# Fitting a helical minibinder to MepB

How can a small protein cover nonpolar surface while accommodating the charged groups beside it? This site on the target, the MepB protein, poses that problem, with aromatic rings and prolines lying among lysines and arginines, many of them on loops. Every structure and verdict here comes from computation, and none from measurement.

Target sequence: MTTNHDHSSHLHLTPWLDTAPAHGDLIAAKALVYDPCGFTCSQPVPEAEGAAYAAHEFTLDGLSIRFRAARTTPTKVGQFATVWKRSPTGPIQPFDAMDPVDLFTISTRDHHHFGQFVFPMDALRQHGVVSANGSGGKRAFRVYPPWVTTTNRQASSTQAWQLDFFLHLPQDGPVDLDRARELYHPRHGAGTTTRPAVPARDRCSPTAADHSE

Starting binder, 73 residues: NRELLRRLDRIERALEATLEEVRAHPGRYPGLRSIVEALLPLVEVGRRRLEAGDTVAVEFIVESLEMFAGQDR

Predicted starting complex, target first:
Amino acid sequence: MTTNHDHSSHLHLTPWLDTAPAHGDLIAAKALVYDPCGFTCSQPVPEAEGAAYAAHEFTLDGLSIRFRAARTTPTKVGQFATVWKRSPTGPIQPFDAMDPVDLFTISTRDHHHFGQFVFPMDALRQHGVVSANGSGGKRAFRVYPPWVTTTNRQASSTQAWQLDFFLHLPQDGPVDLDRARELYHPRHGAGTTTRPAVPARDRCSPTAADHSE
Amino acid sequence: NRELLRRLDRIERALEATLEEVRAHPGRYPGLRSIVEALLPLVEVGRRRLEAGDTVAVEFIVESLEMFAGQDR
Repeated sequence: MTTNHDHSSHLHLTPWLDTAPAHGDLIAAKALVYDPCGFTCSQPVPEAEGAAYAAHEFTLDGLSIRFRAARTTPTKVGQFATVWKRSPTGPIQPFDAMDPVDLFTISTRDHHHFGQFVFPMDALRQHGVVSANGSGGKRAFRVYPPWVTTTNRQASSTQAWQLDFFLHLPQDGPVDLDRARELYHPRHGAGTTTRPAVPARDRCSPTAADHSE
Repeated sequence: NRELLRRLDRIERALEATLEEVRAHPGRYPGLRSIVEALLPLVEVGRRRLEAGDTVAVEFIVESLEMFAGQDR
């Protein structure tokens, strides 16, 4: 394949190819969020053995994104979100805080509602969803979109922190693009650089909030 | 430990019941068969680790599985 111009050409000339169509939620995210925000997205790559939860990886303005569709299960409130890796020779493994992933986008919907959580890796580390230095990592967790009524205090507390990362994709109105830009470009300031030769990821360390997270 | 083994057994039964529910209601639970198929090998890993005395590894495995099949907390 010929080398493409990295940031400008891809935004304007790269519709996602139809030969291995992405999941409908991801196609919707591109049309409703990524394109209107002007994000430069790579072609999504399906993750092996992850079609059941729409597992894809792609880049968005140089950030590494892992996309998942959350799934309804028969007996529990909220939805089941997979945050695991496939192993070539073994069972599923947790993601680790040192894995080269910047954001996890967890798509959620029911018959009347649609939205996505945009979790930075540090939020998942803080709440024990990914492993850190051989400790923990749940491989999966429940997500509680704003339309879900939680049934106990622990679930309500979980919903409260998760909603800090939620973006509504309304059926009958525009997406809040300013919020989308905030979620996909966290406001730590240190992650914004003025014109690197590659997409700006070299200053992504959180420095402004010291240790609030 | 007997409590961890009981939790693994309960989880396996819940995963198997989920497969029956998915079969009985085609299209109602998209993706769930493949998810359960990914989780079932983890139950076997949990049993092998428990036989080896690695209860810390088993506790992490059980916690992951209980996000799917456990009681609401």

In the starting model, binder helix 1 meets target P74, helix 2 runs past target Y53, F80, W84 and P91, and helix 3 follows target G136 to R142. Each step makes substitutions in the best design so far and is judged against it. The substitutions come in groups, so an outcome belongs to the whole group.

## 1. A38D/F68W/D72A

Does the A38D/F68W/D72A variant lose affinity for the target? Yes, predicted affinity falls sharply.

Originally, binder A38 rests on target W84, binder F68 on target T73 and F80, and binder D72 forms a salt bridge with target K76. The variant has no reliable pose. A carboxylate against an aromatic ring, a bulkier side chain at 68 and a missing charge pair could each contribute.

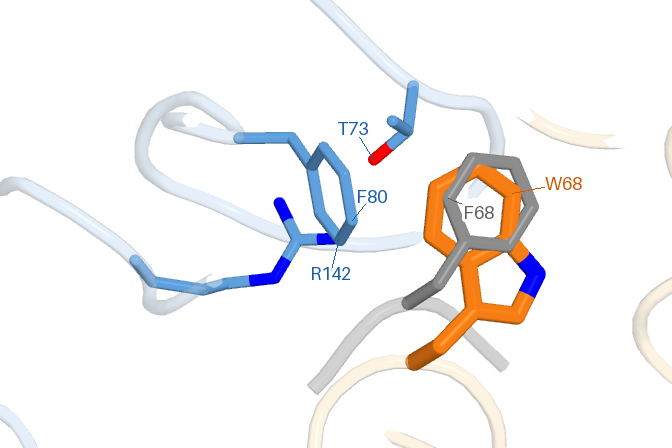
F68W near target T73, F80 and R142, with the old side chain gray, the new one orange and target residues blue. Throughout, dashed lines are the polar contacts of just the one model drawn; some don't hold up in repeat predictions, and the text doesn't count them.

## 2. T18V/G31L/M67F

What is the call on T18V/G31L/M67F: keep, cut, or indifferent? Cut; modelled binding worsens greatly.

Binder T18 starts against target P74, binder G31 grazes target A52, and binder M67 lies against target K138, A140 and F141. The variant cannot be placed with confidence. Leucine may restrict the loop at 31, or a rigid ring may fit poorly at 67.

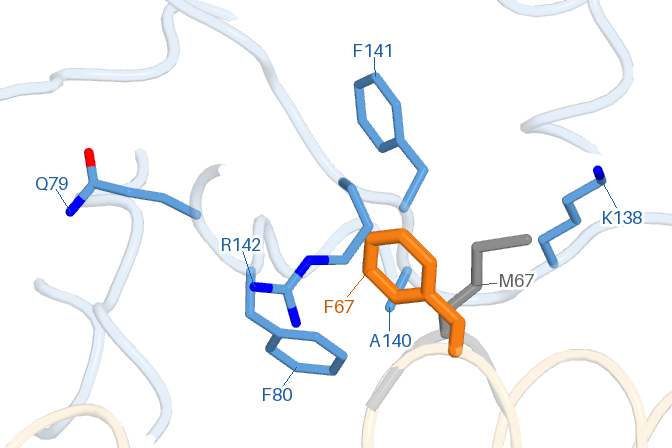
M67F overlaid on the earlier pose, near target F80, K138 and F141.

## 3. M67L/D72N

Is complex formation favoured or disfavoured by M67L/D72N? Strongly disfavoured, in the prediction.

Leucine introduces branching where the binder's methionine meets target A140 and F141, and asparagine removes the loop charge that pairs with target K76. Either might matter, but no dependable complex emerges to show how.

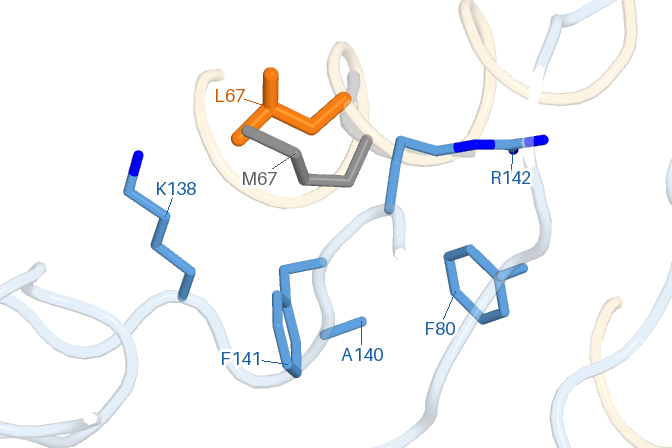
M67L superimposed on the earlier pose, beside target K138, A140 and F141.

## 4. L39K/M67Q/F68Q

Which tag fits L39K/M67Q/F68Q: better, worse, or tie? Worse, by a wide computed margin.

The binder's hydrophobic side chains facing target W84, F141 and F80 all become polar or charged, and its position becomes uncertain. Burying such groups probably costs hydrogen bonds to water that these rings cannot repay.

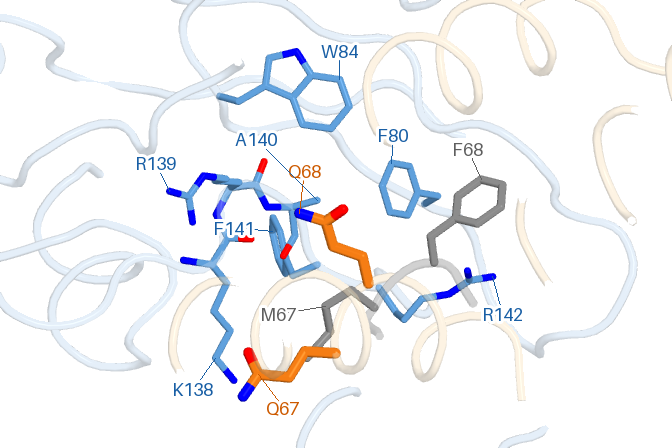
M67Q/F68Q overlaid on the earlier pose, near target F80, W84 and F141.

## 5. S34A/E66K

Does S34A/E66K cost the binder affinity? Yes, a large loss is predicted.

Binder S34, in helix 2, only brushes target A52, as binder E66, in helix 3, does target K76. Such faint contacts hardly explain why no convincing pose remains, though the new lysine might repel target K76.

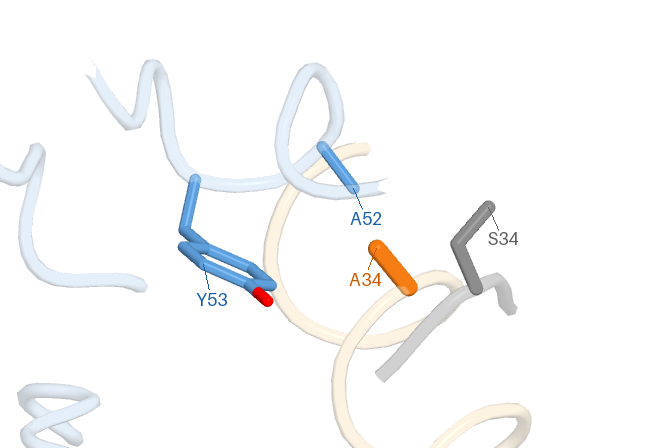
S34A mapped onto the earlier pose, beside target A52 and Y53.

## 6. L39Y/L42H/S64R

Keep, cut, or indifferent for L39Y/L42H/S64R? Cut; expected binding is much weaker.

The binder's helix 2 leucines cover target W84, P91 and I92, while binder S64 hydrogen-bonds to target R139 and the backbone of target K138. The variant's placement is unreliable. Arginine plausibly crowds this basic stretch and adds repulsion, while the new rings may disturb the packing.

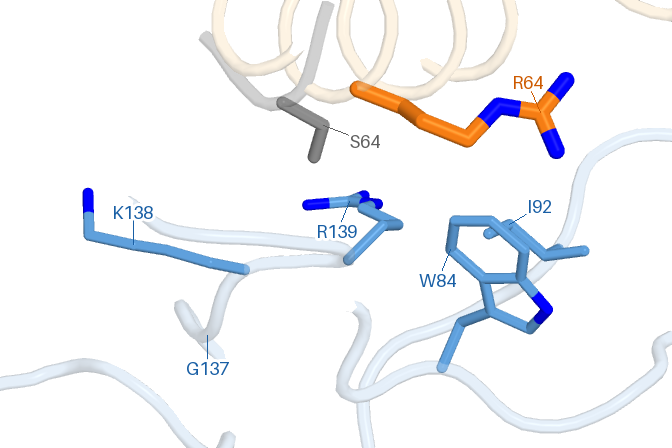
S64R with target W84, K138 and R139.

## 7. A57E/M67A

Does A57E/M67A favour or disfavour complex formation? It favours it, according to the prediction.

Binder position 57, in helix 3, has no stable partner as alanine, but as glutamate it forms a salt bridge with target R139. Binder A67 gives up methionine's packing with target K138 and A140, yet keeps the contact with target F141 and the backbone hydrogen bond to target R142. Binder S64 trades its earlier hydrogen bonds for one to the target R139 backbone, and the backbone of binder E66 gains one to target K76.

Charge pairing and reduced bulk may help the helix settle. Both substitutions are carried forward, replacing the starting design.

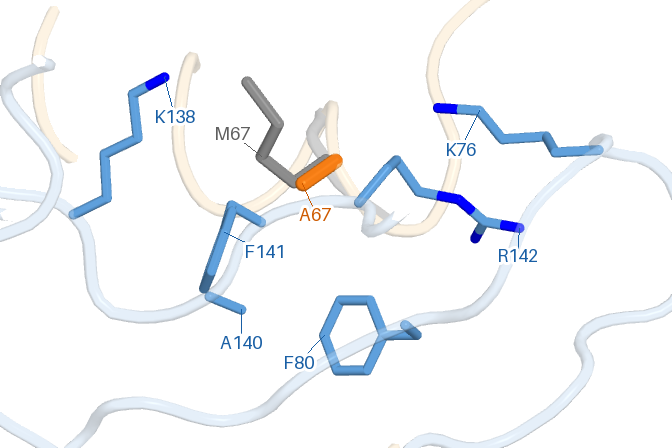
M67A among target F80, K138, F141 and R142.

## 8. L42Y/S64V

Is L42Y/S64V better, worse, or a tie? Far worse in predicted binding.

Binder Y42 still touches target I92 and gains a hydrogen bond to target R86, but leaves target R139. Binder V64 nestles against target W84, R139 and A140, without serine's hydrogen bond to the target backbone. Helix 2 also loses contacts at binder A38 and V45. The new interactions apparently fail to compensate.

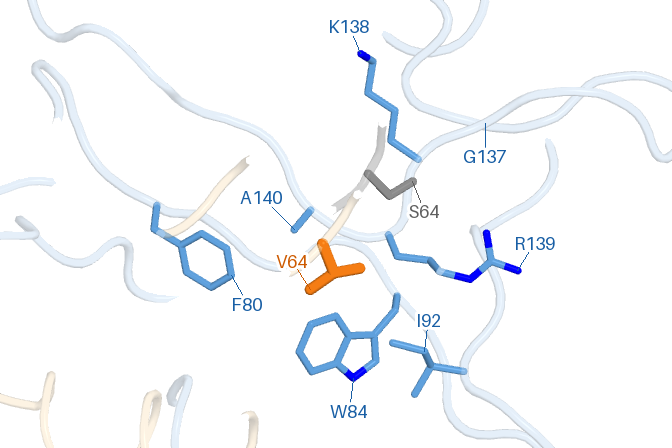
S64V beside target W84, R139 and A140.

## 9. Y29V/I35R

Does the Y29V/I35R variant lose affinity? Yes, computed affinity drops steeply.

Binder Y29 reaches from a loop to target P74, and binder I35, in helix 2, sits among target Y53, R71 and F80. No trustworthy pose survives. Valine may be too short, and arginine would bring positive charge into an aromatic patch already bordered by an arginine.

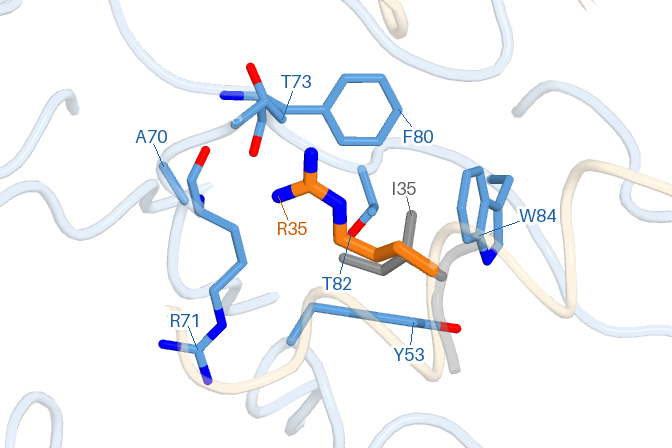
I35R overlaid on the earlier pose, among target Y53, R71 and F80.

## 10. Y29Q/A38G/D72A

What is the call on Y29Q/A38G/D72A: keep, cut, or indifferent? Cut; predicted binding deteriorates badly.

The binder gives up a ring against target P74, a methyl against target W84 and a carboxylate that here only skims target K76 and N152. The docking becomes uncertain, perhaps through lost packing and glycine's tendency to loosen helices.

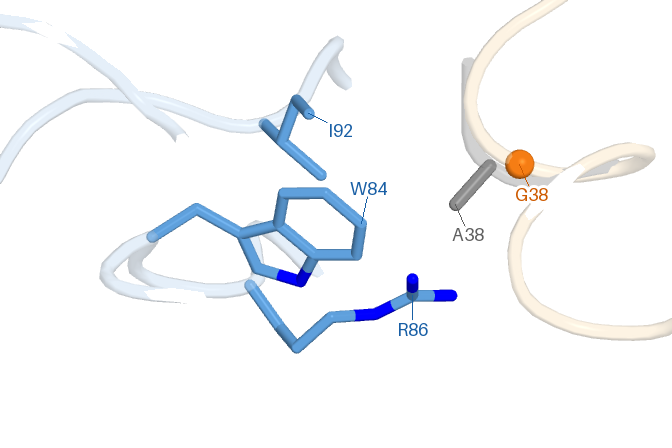
A38G superimposed on the earlier pose, near target W84, R86 and I92.

## 11. T18D/E21I

Is complex formation favoured or disfavoured by T18D/E21I? Favoured, in the model.

Both helix 1 positions touch target P74 before and after. Isoleucine plausibly suits the nonpolar proline ring better than glutamate does, although the contacts reveal no particular advantage for aspartate. Elsewhere, binder I35 gains target A52 and binder F60 gains target G137 and K138, while binder A38 eases off target W84. Both substitutions join the best design so far.

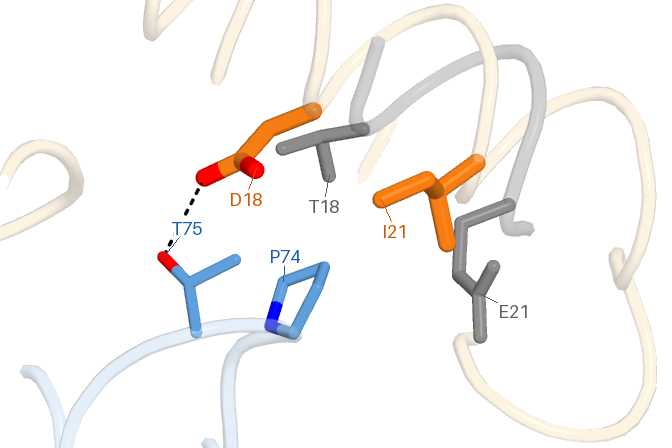
T18D/E21I beside target P74 and T75.

## 12. A38L/L39F/D72N

Which tag suits A38L/L39F/D72N: better, worse, or tie? Worse, with a large predicted drop in binding.

Binder L38 now leans on target W84 and I92, and binder F39 adds target I92 to its contacts with target F80 and W84. However, binder N72 loses aspartate's salt bridge to target K76 and hydrogen bond to target T151. That loss may outweigh the added packing, or the larger side chains may fit awkwardly.

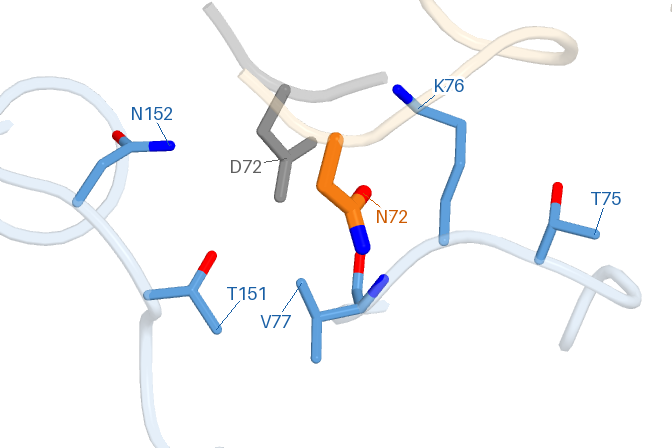
D72N near target K76, T151 and N152.

## 13. E57M/A67E

Does E57M/A67E cost the binder affinity? Yes, modelled affinity is much lower.

Binder E57, which at this stage hydrogen-bonds to the target G136 backbone, becomes a methionine with no lasting contact. Binder E67 gains a salt bridge with target K138 but lacks alanine's contact with target F80. The new charge pair may not repay the loss at 57 and the cost of holding a carboxylate beside target F141.

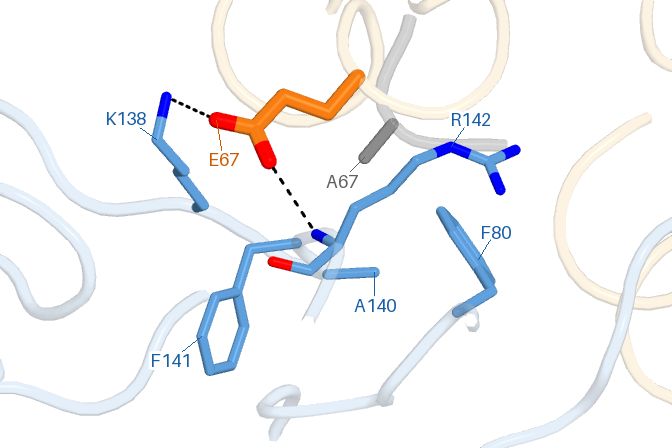
A67E among target F80, K138, F141 and R142.

## 14. S34A/E66W

Keep, cut, or indifferent for S34A/E66W? Cut; computed binding worsens greatly.

The binder shifts, and its position 34, formerly grazing target A52 and R86, now meets target L32. Position 66 loses its backbone hydrogen bond to target K76, binder D18 leaves target P74, and binder F60 and E63 lose their hold on target K138. The damage seems spread across the interface. As in step 5, S34A accompanies the removal of E66, so their effects cannot be separated.

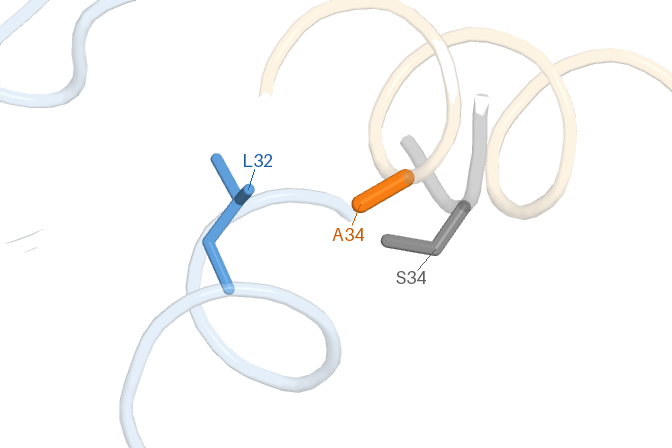
S34A near target L32, with the old binder overlaid on the new pose.

## 15. P30V/A67L

Does P30V/A67L favour or disfavour complex formation? It is predicted to disfavour it strongly.

Binder V30 keeps the loop's backbone hydrogen bond to target R71 and adds packing there. Binder L67 retains target F141 but exchanges target F80 for target K138, while binder F60 loses its contact with that lysine. Losing proline's rigidity or adding bulk at 67 could be responsible.

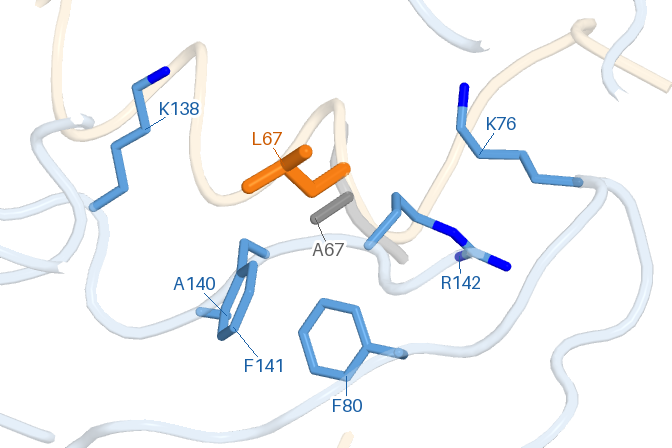
A67L beside target F80, K138 and F141.

## 16. L39E/V45S

Is L39E/V45S better, worse, or a tie? Much worse in expected binding.

Binder L39 covers target F80 and W84, and binder V45 covers target P91. With both made polar, no credible complex is found, which suggests that this face of helix 2 needs to stay hydrophobic.

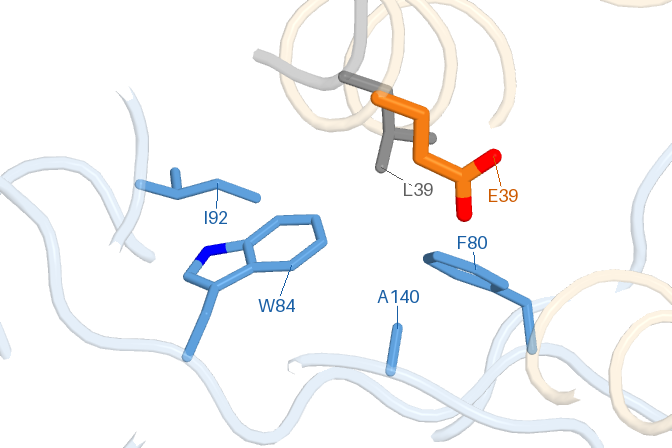
L39E mapped onto the earlier pose, near target F80, W84 and I92.

## 17. I21R/S64Q/D72Y

Does the I21R/S64Q/D72Y variant lose affinity? Yes, the predicted loss is large.

These substitutions replace the binder's nonpolar partner for target P74, its small hydrogen-bonding residue at the target K138 backbone, and its acidic partner for target K76. The resulting pose is doubtful, so crowding and lost charge pairing are only possible explanations.

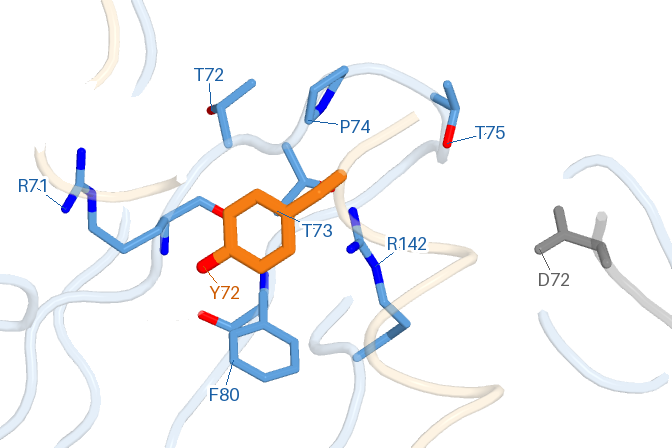
D72Y overlaid on the earlier pose, with target T73, P74, T75 and R142.

## 18. G27E/A38I/S64T

What is the call on G27E/A38I/S64T: keep, cut, or indifferent? Keep; predicted binding improves.

Binder I38 rests against target W84 and R86, which alanine scarcely reaches. Binder T64 preserves the hydrogen bond to the target K138 backbone and adds packing against that residue. Threonine resembles the valine of step 8 in shape but retains a hydroxyl, which may be the useful difference. Binder E27, in a loop, finds no consistent partner, so contacts suggest no role for it. Although binder P41 slips off target P91, all three substitutions are carried forward.

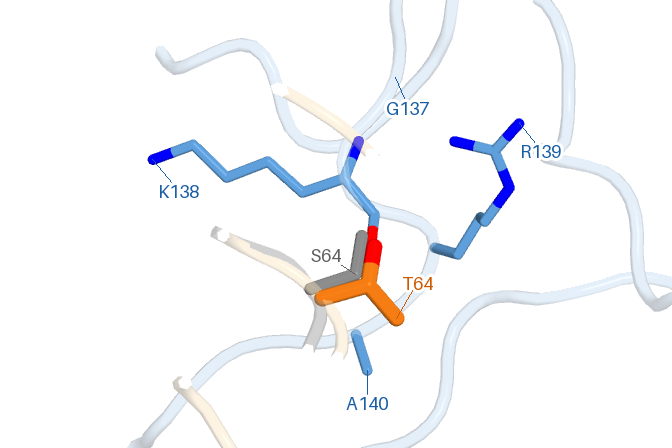
S64T beside target G137, K138, R139 and A140.

## What MepB wants from a binder

The best design overall carries T18D/E21I/G27E/A38I/A57E/S64T/M67A. Its interface is confidently modelled, and its predicted binding is far better than that of the start.

Final sequence: NRELLRRLDRIERALEADLEIVRAHPERYPGLRSIVEILLPLVEVGRRRLEAGDTVEVEFIVETLEAFAGQDR

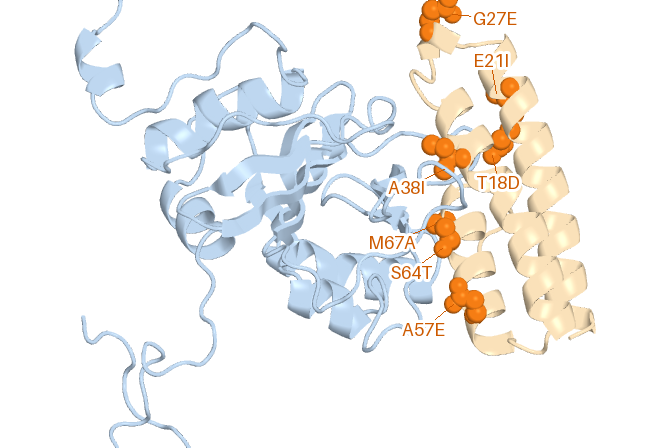
The whole final complex, with the target pale blue, the binder pale orange and side chains that differ from the start as orange spheres.

The predictions favour a hydrophobic face on helix 2: binder I35 against target A52, Y53 and F80, binder I38 and L39 against target W84, and binder L42 and V45 against target I92 and P91. Binder F68 extends the cover over target T73 and F80, while binder D18, I21 and Y29 gather around target P74.

Along helix 3, they favour compact residues near the target backbone: a small hydroxyl-bearing side chain at 64 and alanine at 67. They also favour acids facing the target's basic loops, with binder E57, E63 and D72 pairing with target R139, K138 and K76, respectively.

Since no substitution is tested alone, the cautions are inferences. The predictions argue against charge at binder 35, 38 or 39, rings at 39, long side chains at 64 or 67, and removal of the hydroxyl at 64 or the acids at 57, 66 and 72. They favour added packing when the existing hydrogen bonds and salt bridges survive it.